# Designing a minibinder against a flavodoxin-like protein

The target was a flavodoxin-like domain-containing protein from Eubacteriales.

Target sequence: MKDSFSRYFPGKGEKMIRNKDRKIAVVYFSLGGNTEYVIQRILETIGDGTAVDVIRLEPVRPYADAGPMKYIKGGAAASLGSRPQLKPYSFDPKKYDAVIVGSPIWAGTIAPPIRTFLLANRIRGKKIGVALCSSSGRADKCFSRIEKYLKKTEIISKLSLVDPAKKKSGGDLYEIRRFVREIMEARG

Starting binder sequence: MTPERREELEEGLEDIREDIEFYRRMERYYKARADESPEKAEEYRRYRELLLASRIMYRIVLAELRAQ

This is the structural model for those sequences.
């Protein structure tokens, strides 16, 4: 056997913490493809060694996804605080150590399906990562608004990307890797 | 309308106003360059649509603020 190099293991007497003992939920909404792109890059970065449940939120009444109406109805709904009904999904917070929430920014806030999810599901006390996509890059108010739903649970990693699916930039990939690393390496 | 609801709507209007300002700048930038490439012409059309949509959103939220 030519691969005789021993892998490094922590010293004797230490308990090993392995990635497979962590379970992560990735919960997201995407309409225009930007958030979907970012989620796929996040999943690639996490890799196969960690158990991940991926939950794409789908409103019962879909938003327009072509033409000028796709921005008007969604953005107005977001600004007005809409809480759309969602198609069935399975989410049990007891199963997860960490939750990643992905959303576009619509009119300065999260997309309404994410609002419904956060109001319906208690994720406080989890390690929380939030990934936001926008055309402008202005995200600080949106992160602050998400923190209201988390009832003082801190967002441990924040990601904000501008038009990532169109650009496909290496800088965005670097930021995605940082985002995932912060979540995977966080200690409770 | 509660004071909290009014504040939320006013914050939403300010966010939309900031989007309008940004989209106006981007629309102007790409309009001036639309003849340089198909990609820049597409960006011009995209920001023009975003700008128009944001103006309509502003009116919708403003109407809700004024209805109460």
């Amino acid at each position: 056997m030519k691969d005789s190099f021993s892998r490094y293991f922590p010293g004797k007497g230490e308990k090993m913490i392995r990635n497979k003992d962590r379970k992560i939920a990735v919960v997201y909404f995407s309409l225009g493809g930007n958030t979907e792109y970012v989620i796929q890059r996040i999943l690639e970065t996490i890799g196969d060694g960690t158990a991940v449940d991926v939950i794409r939120l789908e409103p019962v009444r879909p938003y327009a996804d072509a033409g000028p109406m796709k921005y008007i109805k969604g953005g107005a709904a977001a600004s007005l605080g809409s809480r759309p009904q969602l198609k069935p999904y399975s989410f049990d917070p007891k199963k997860y150590d960490a939750v990643i929430v992905g959303s576009p920014i619509w009119a300065g806030t999260i997309a309404p399906p994410i609002r419904t999810f956060l109001l319906a599901n208690r994720i406080r006390g989890k390690k929380i990562g939030v990934a936001l996509c926008s055309s402008s890059g202005r995200a600080d108010k949106c992160f602050s608004r998400i923190e209201k739903y988390l009832k003082k649970t801190e967002i441990i990693s924040k990601l904000s990307l501008v038009d990532p699916a169109k650009k496909k930039s290496g800088g965005d990939l670097y930021e995605i890797r940082r985002f995932v690393r912060e979540i995977m390496e966080a200690r409770g | 309308m509660t004071p909290e609801r009014r504040e939320e709507l006013e914050e939403g209007l300010e966010d939309i106003r900031e989007d309008i300002e940004f989209y106006r700048r981007m629309e102007r930038y790409y309009k001036a360059r639309a003849d340089e490439s198909p990609e820049k012409a597409e960006e011009y059309r995209r920001y023009r649509e975003l700008l128009l949509a944001s103006r309509i959103m502003y009116r919708i939220v403003l109407a809700e603020l004024r209805a109460q």

All structures and outcomes described here were computed, and none was measured experimentally.

## Around the target's Ile72 and Leu80

The first trial combined E8F and M57V. The binder's Glu8, in helix 1, had no steady partner, while Met57, in helix 2, lay against the target's Tyr71, Ile72 and Gly75. The pair tightened the binder's predicted hold and was carried forward. Phe8 settled against the target's Leu80, Gly81 and Arg145, and Val57 against Ile72, Gly75 and Ala76. The ring probably buried unused surface, and valine may have suited the small target residues opposite it, but either replacement could have supplied the gain.

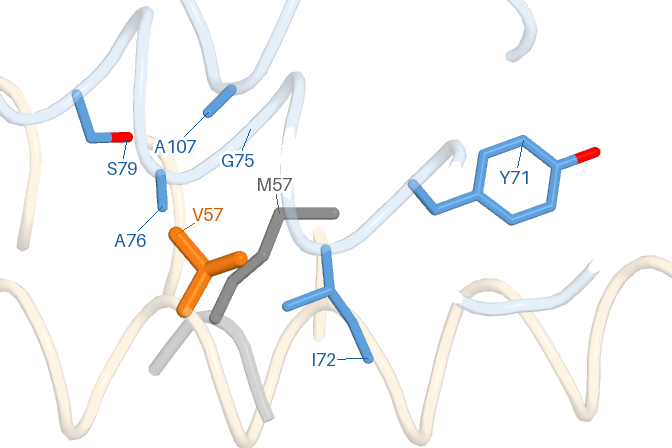
M57V beside the target's Tyr71, Ile72, Gly75 and Ala76, with the old side chain gray, the new one orange and target residues blue. Only one of the repeated predictions is pictured each time, with dashes for its possible hydrogen bonds; the discussion ignores those that don't recur across predictions.

Next came R5H and L50A. The binder's Arg5 hydrogen-bonded to the backbone of the target's Leu80, and Leu50 rested on the target's Tyr71. These replacements greatly weakened predicted binding and were dropped. The variant had no reliable placement on the target. Histidine may have been too short to reach the backbone, or alanine too small to cover the tyrosine.

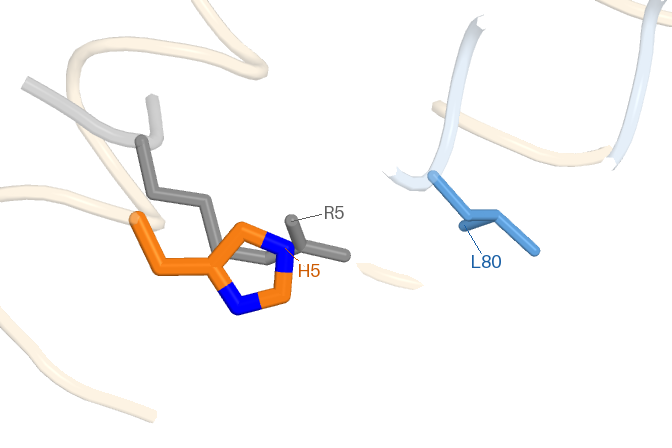
R5H beside the target's Leu80.

R5A was then paired with F22L, changing the same arginine and a helix 1 ring that lay against the target's Ser135 and Ser136. Following these replacements, predicted binding was sharply reduced. No dependable complex emerged. Both poor results had removed Arg5, which suggested that its hydrogen bond mattered, though it was never changed alone.

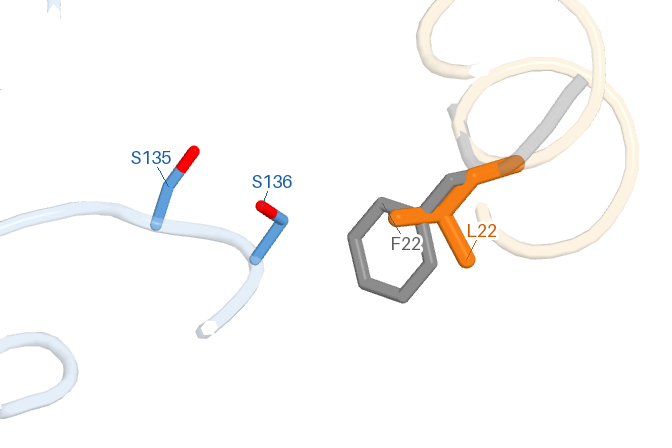
F22L near the target's Ser135 and Ser136, with the variant laid onto the earlier design's pose.

V57T and E64F altered helix 2, where Val57 touched the target's Ile72, Gly75 and Ala76, and Glu64 touched Leu80. They left the modelled hold looser than in the best design so far. Thr57 no longer reached Ile72, and Phe64 merely kept the Leu80 contact. The binder's Val61 picked up Leu80 while Ile60 lost Ala76. A hydroxyl in a nonpolar patch was a plausible cost, although the phenylalanine could also have contributed.

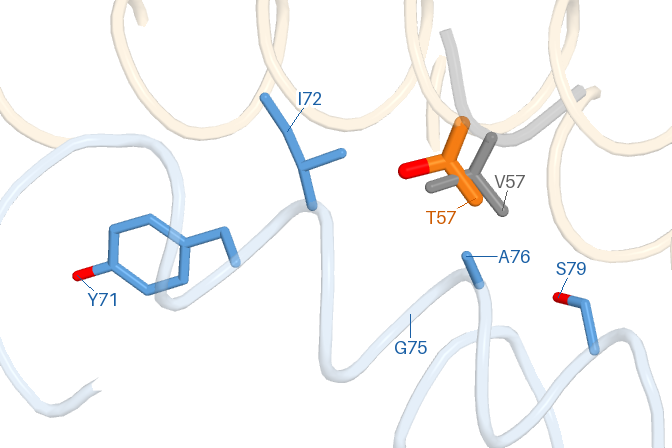
V57T among the target's Ile72, Gly75 and Ala76.

The following trial joined Y23S with E64W. The binder's Tyr23 hydrogen-bonded to the target's Ser135, and Glu64 still lay on Leu80. The pair weakened computed binding severely. With no trustworthy structure to inspect, either serine's short reach or tryptophan's bulk could have been responsible.

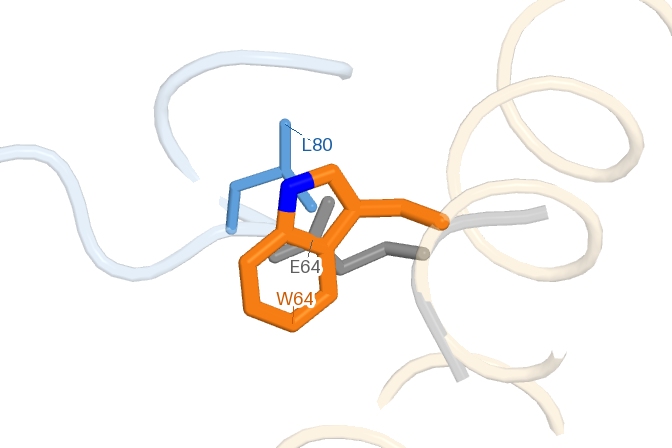
E64W next to the target's Leu80.

F8V and V57F exchanged a large and a small side chain. The binder's Phe8 covered the target's Leu80, Gly81 and Arg145, and Val57 sat against Ile72, Gly75 and Ala76. After the exchange, predicted binding was much reduced. The binder found no convincing position, although its composition was unchanged. Valine may have left a gap at position 8, or a rigid ring may have crowded the target helix at 57.

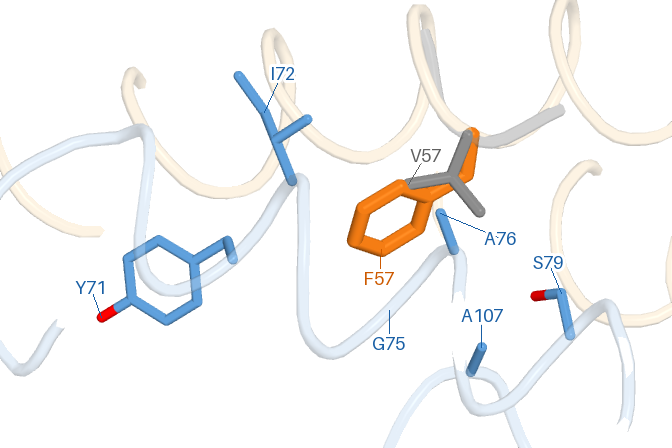
V57F facing the target's Ile72, Gly75 and Ala76.

## The target's loops and neighbouring side chains

E18D and L50Y changed a helix 1 glutamate that formed salt bridges with the target's Arg138 and Lys141, and the helix 2 leucine on Tyr71. They left the predicted hold far looser, and the best design so far stood. The variant could not be placed with confidence. Aspartate kept the charge with less reach and less preference for a helix, while tyrosine may have been too large for the leucine's site.

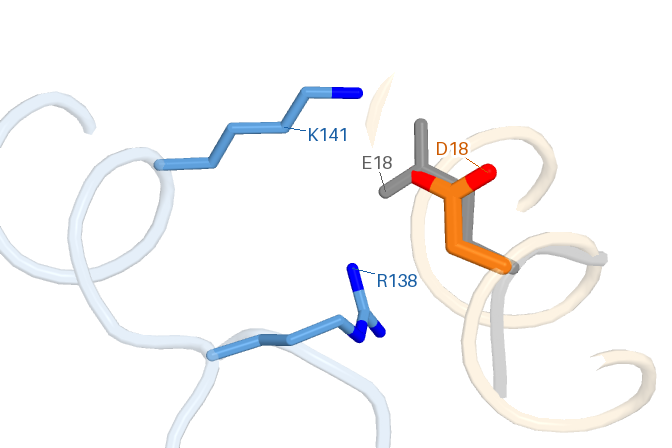
E18D near the target's Arg138 and Lys141, with the variant laid onto the earlier design's pose.

G12Q was tried alone, at a helix 1 glycine that only grazed the target's Arg145. It strengthened predicted binding and was kept. Gln12 hydrogen-bonded to the target's Ser79, Arg145 and the backbone of Ala107, and lay against Ser79 and Thr109. The binder's Phe8 also reached Ser79, and Arg46 replaced Tyr23 as the partner of the target's Ser135. Glutamine apparently filled a vacant polar space with an amide able to both donate and accept hydrogen bonds. Replacing glycine may also have steadied the helix.

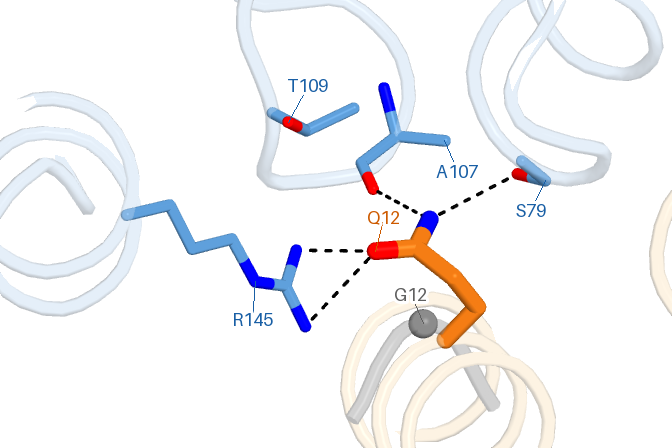
G12Q among the target's Ser79, Ala107, Thr109 and Arg145.

D19W replaced a helix 1 aspartate that formed a salt bridge with the target's Arg138. Following this replacement, modelled binding was reduced, and Asp19 stayed. The tryptophan spread over the target's Gly108, Ser136 and Arg138, but the binder's Gln12 lost its hydrogen bonds to Ser79 and Ala107, and Asp15 lost contact with Gly108. The large ring seemed to have nudged helix 1 out of position, costing more than its extra packing returned.

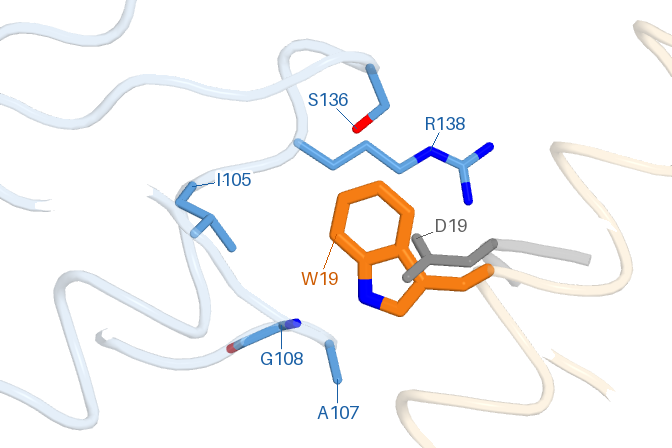
D19W beside the target's Gly108, Ser136 and Arg138.

L9R and I16H both fell in helix 1, where Leu9 leaned on the target's Leu80 and Ile16 just brushed Ser79 and Ala107. They left the computed hold much looser than in the best design so far. No credible arrangement was found. A charge against Leu80 was a likely penalty, but histidine might equally have disturbed the packing around position 16.

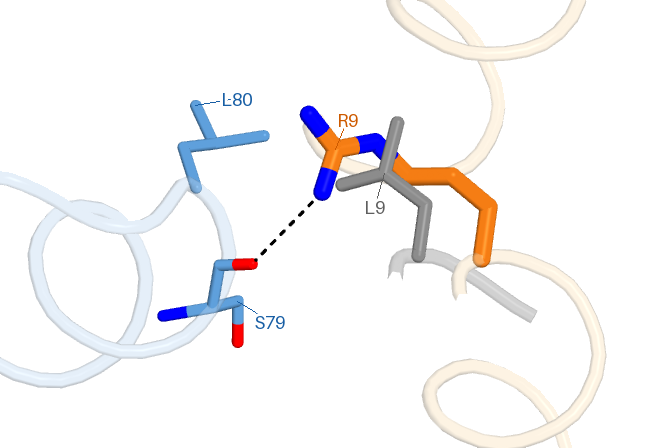
L9R near the target's Ser79 and Leu80.

I16V and E49D shortened that same isoleucine and a helix 2 glutamate resting on the target's Tyr71. Together they strengthened predicted binding, and both were carried forward. Val16 remained at the fringe, while Asp49 touched the target's Pro68 as well as Tyr71. The binder's Ile60 reached Leu80, Val57 touched Ala76, and Tyr23 took the Ser135 hydrogen bond back from Arg46. The shorter side chains may have let the helices settle more snugly, though their effects could not be separated.

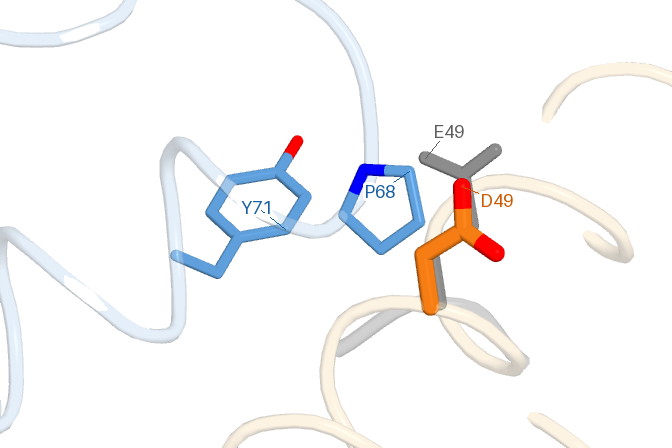
E49D beside the target's Pro68 and Tyr71.

F22L then returned on its own, with the binder's Phe22 still lying across the target's Ser135 and Ser136. After this replacement, predicted binding was reduced, so the phenylalanine stayed. Leu22 touched only Ser136, and the Ser135 hydrogen bond passed from Tyr23 to Arg46 again. The flat ring probably covered this loop better. The loss was milder than with R5A alongside, which again hinted at a role for Arg5, although the surrounding design had changed.

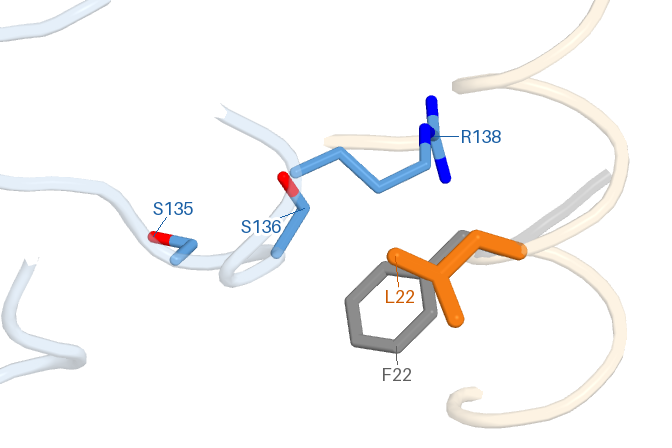
F22L against the target's Ser135, Ser136 and Arg138.

## The target's basic patch and the edges of the site

D15N and E18K removed two acids from helix 1. Asp15 touched the target's Gly108 and formed salt bridges with Lys141 and Arg145, while Glu18 paired with Arg138 and Lys141. The replacements left the predicted hold far tighter, and both were kept. Asn15 hydrogen-bonded to the backbone of Gly108 and lay against Gly108 and Lys141, and Lys18 rested along Arg138. The binder's Glu7 gained salt bridges with the target's Arg145 and Lys148, while Glu11 lost Lys148 and Gln12 lost its hydrogen bond to Arg145.

Charge alone would have suggested the opposite result. A neutral amide may have been cheaper to bury against the loop than a carboxylate, with Glu7 taking over some of the charge pairing. Neither replacement was tested alone, and the contacts only partly explained so large a gain.

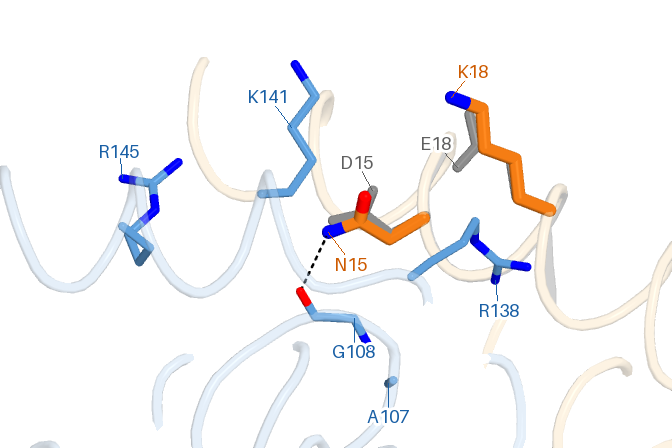
D15N and E18K near the target's Gly108, Arg138, Lys141 and Arg145.

A53W enlarged a helix 2 alanine tucked against the target's Tyr71 and Ile72. It weakened modelled binding drastically and was discarded. Trp53 kept those partners and added Pro68, but the binder's Asp49 lost Pro68, Phe22 lost Ser135 and Glu7 lost Arg145. Losses on both helices suggested that the ring had wedged into a close fit and shifted the whole binder.

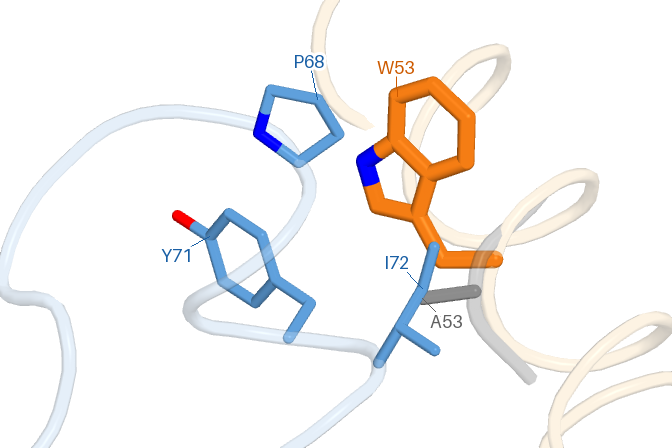
A53W against the target's Pro68, Tyr71 and Ile72.

D19L and E64V replaced the binder's aspartate paired with the target's Arg138 and its glutamate on Leu80. Following these replacements, predicted binding was essentially unaltered, and neither was adopted. Leu19 touched the target's Ala107, while Val64 hardly reached Leu80. The binder's Lys18 now sat close to the like-charged Arg138, Asn15 packed less against Gly108, and Phe22 lost Ser135. New nonpolar contact may have offset these losses. The Asp19 salt bridge thus looked dispensable, pointing to bulk as the earlier problem with tryptophan.

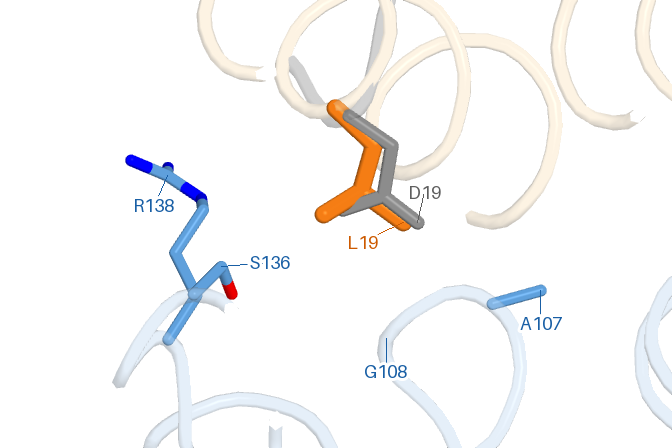
D19L near the target's Ala107, Gly108 and Arg138.

## What this target wants from a binder

The best design overall carried E8F, G12Q, D15N, I16V, E18K, E49D and M57V. It was predicted to bind far better than the starting binder, with a confidently modelled interface.

Final binder sequence: MTPERREFLEEQLENVRKDIEFYRRMERYYKARADESPEKAEEYRRYRDLLLASRIVYRIVLAELRAQ

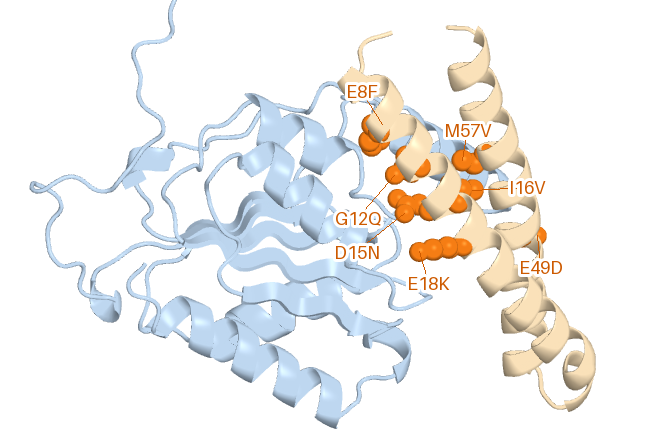
The final complex, with the target pale blue, the binder pale orange and side chains that differ from the start as orange spheres.

The predictions favored nonpolar cover for the target's Leu80, from the binder's Phe8, Leu9 and Ile60, with Arg5 reaching its backbone. Against the target's Tyr71 to Ala76, they favored a close fit from Leu50, Ile56 and the compact Ala53 and Val57, with Asp49 beside Pro68.

At the target's Ala107 to Thr109 loop, they favored neutral amides that could hydrogen-bond to backbone, namely Gln12 and Asn15, and at Ser135 and Ser136 the ring of Phe22. The target's basic residues were met by the binder's Glu7, Glu11, Asp19 and Glu43, and its Asp163 by Arg46, but the design with Asn15 and Lys18 outdid the one with acids at both positions.

The predictions disfavored tryptophan at binder positions 19 and 53, and leucine at 22. Less certainly, because these came in pairs, they argued against replacing Arg5 or Leu50, placing a charge at 9, or adding rings at 57 and 64.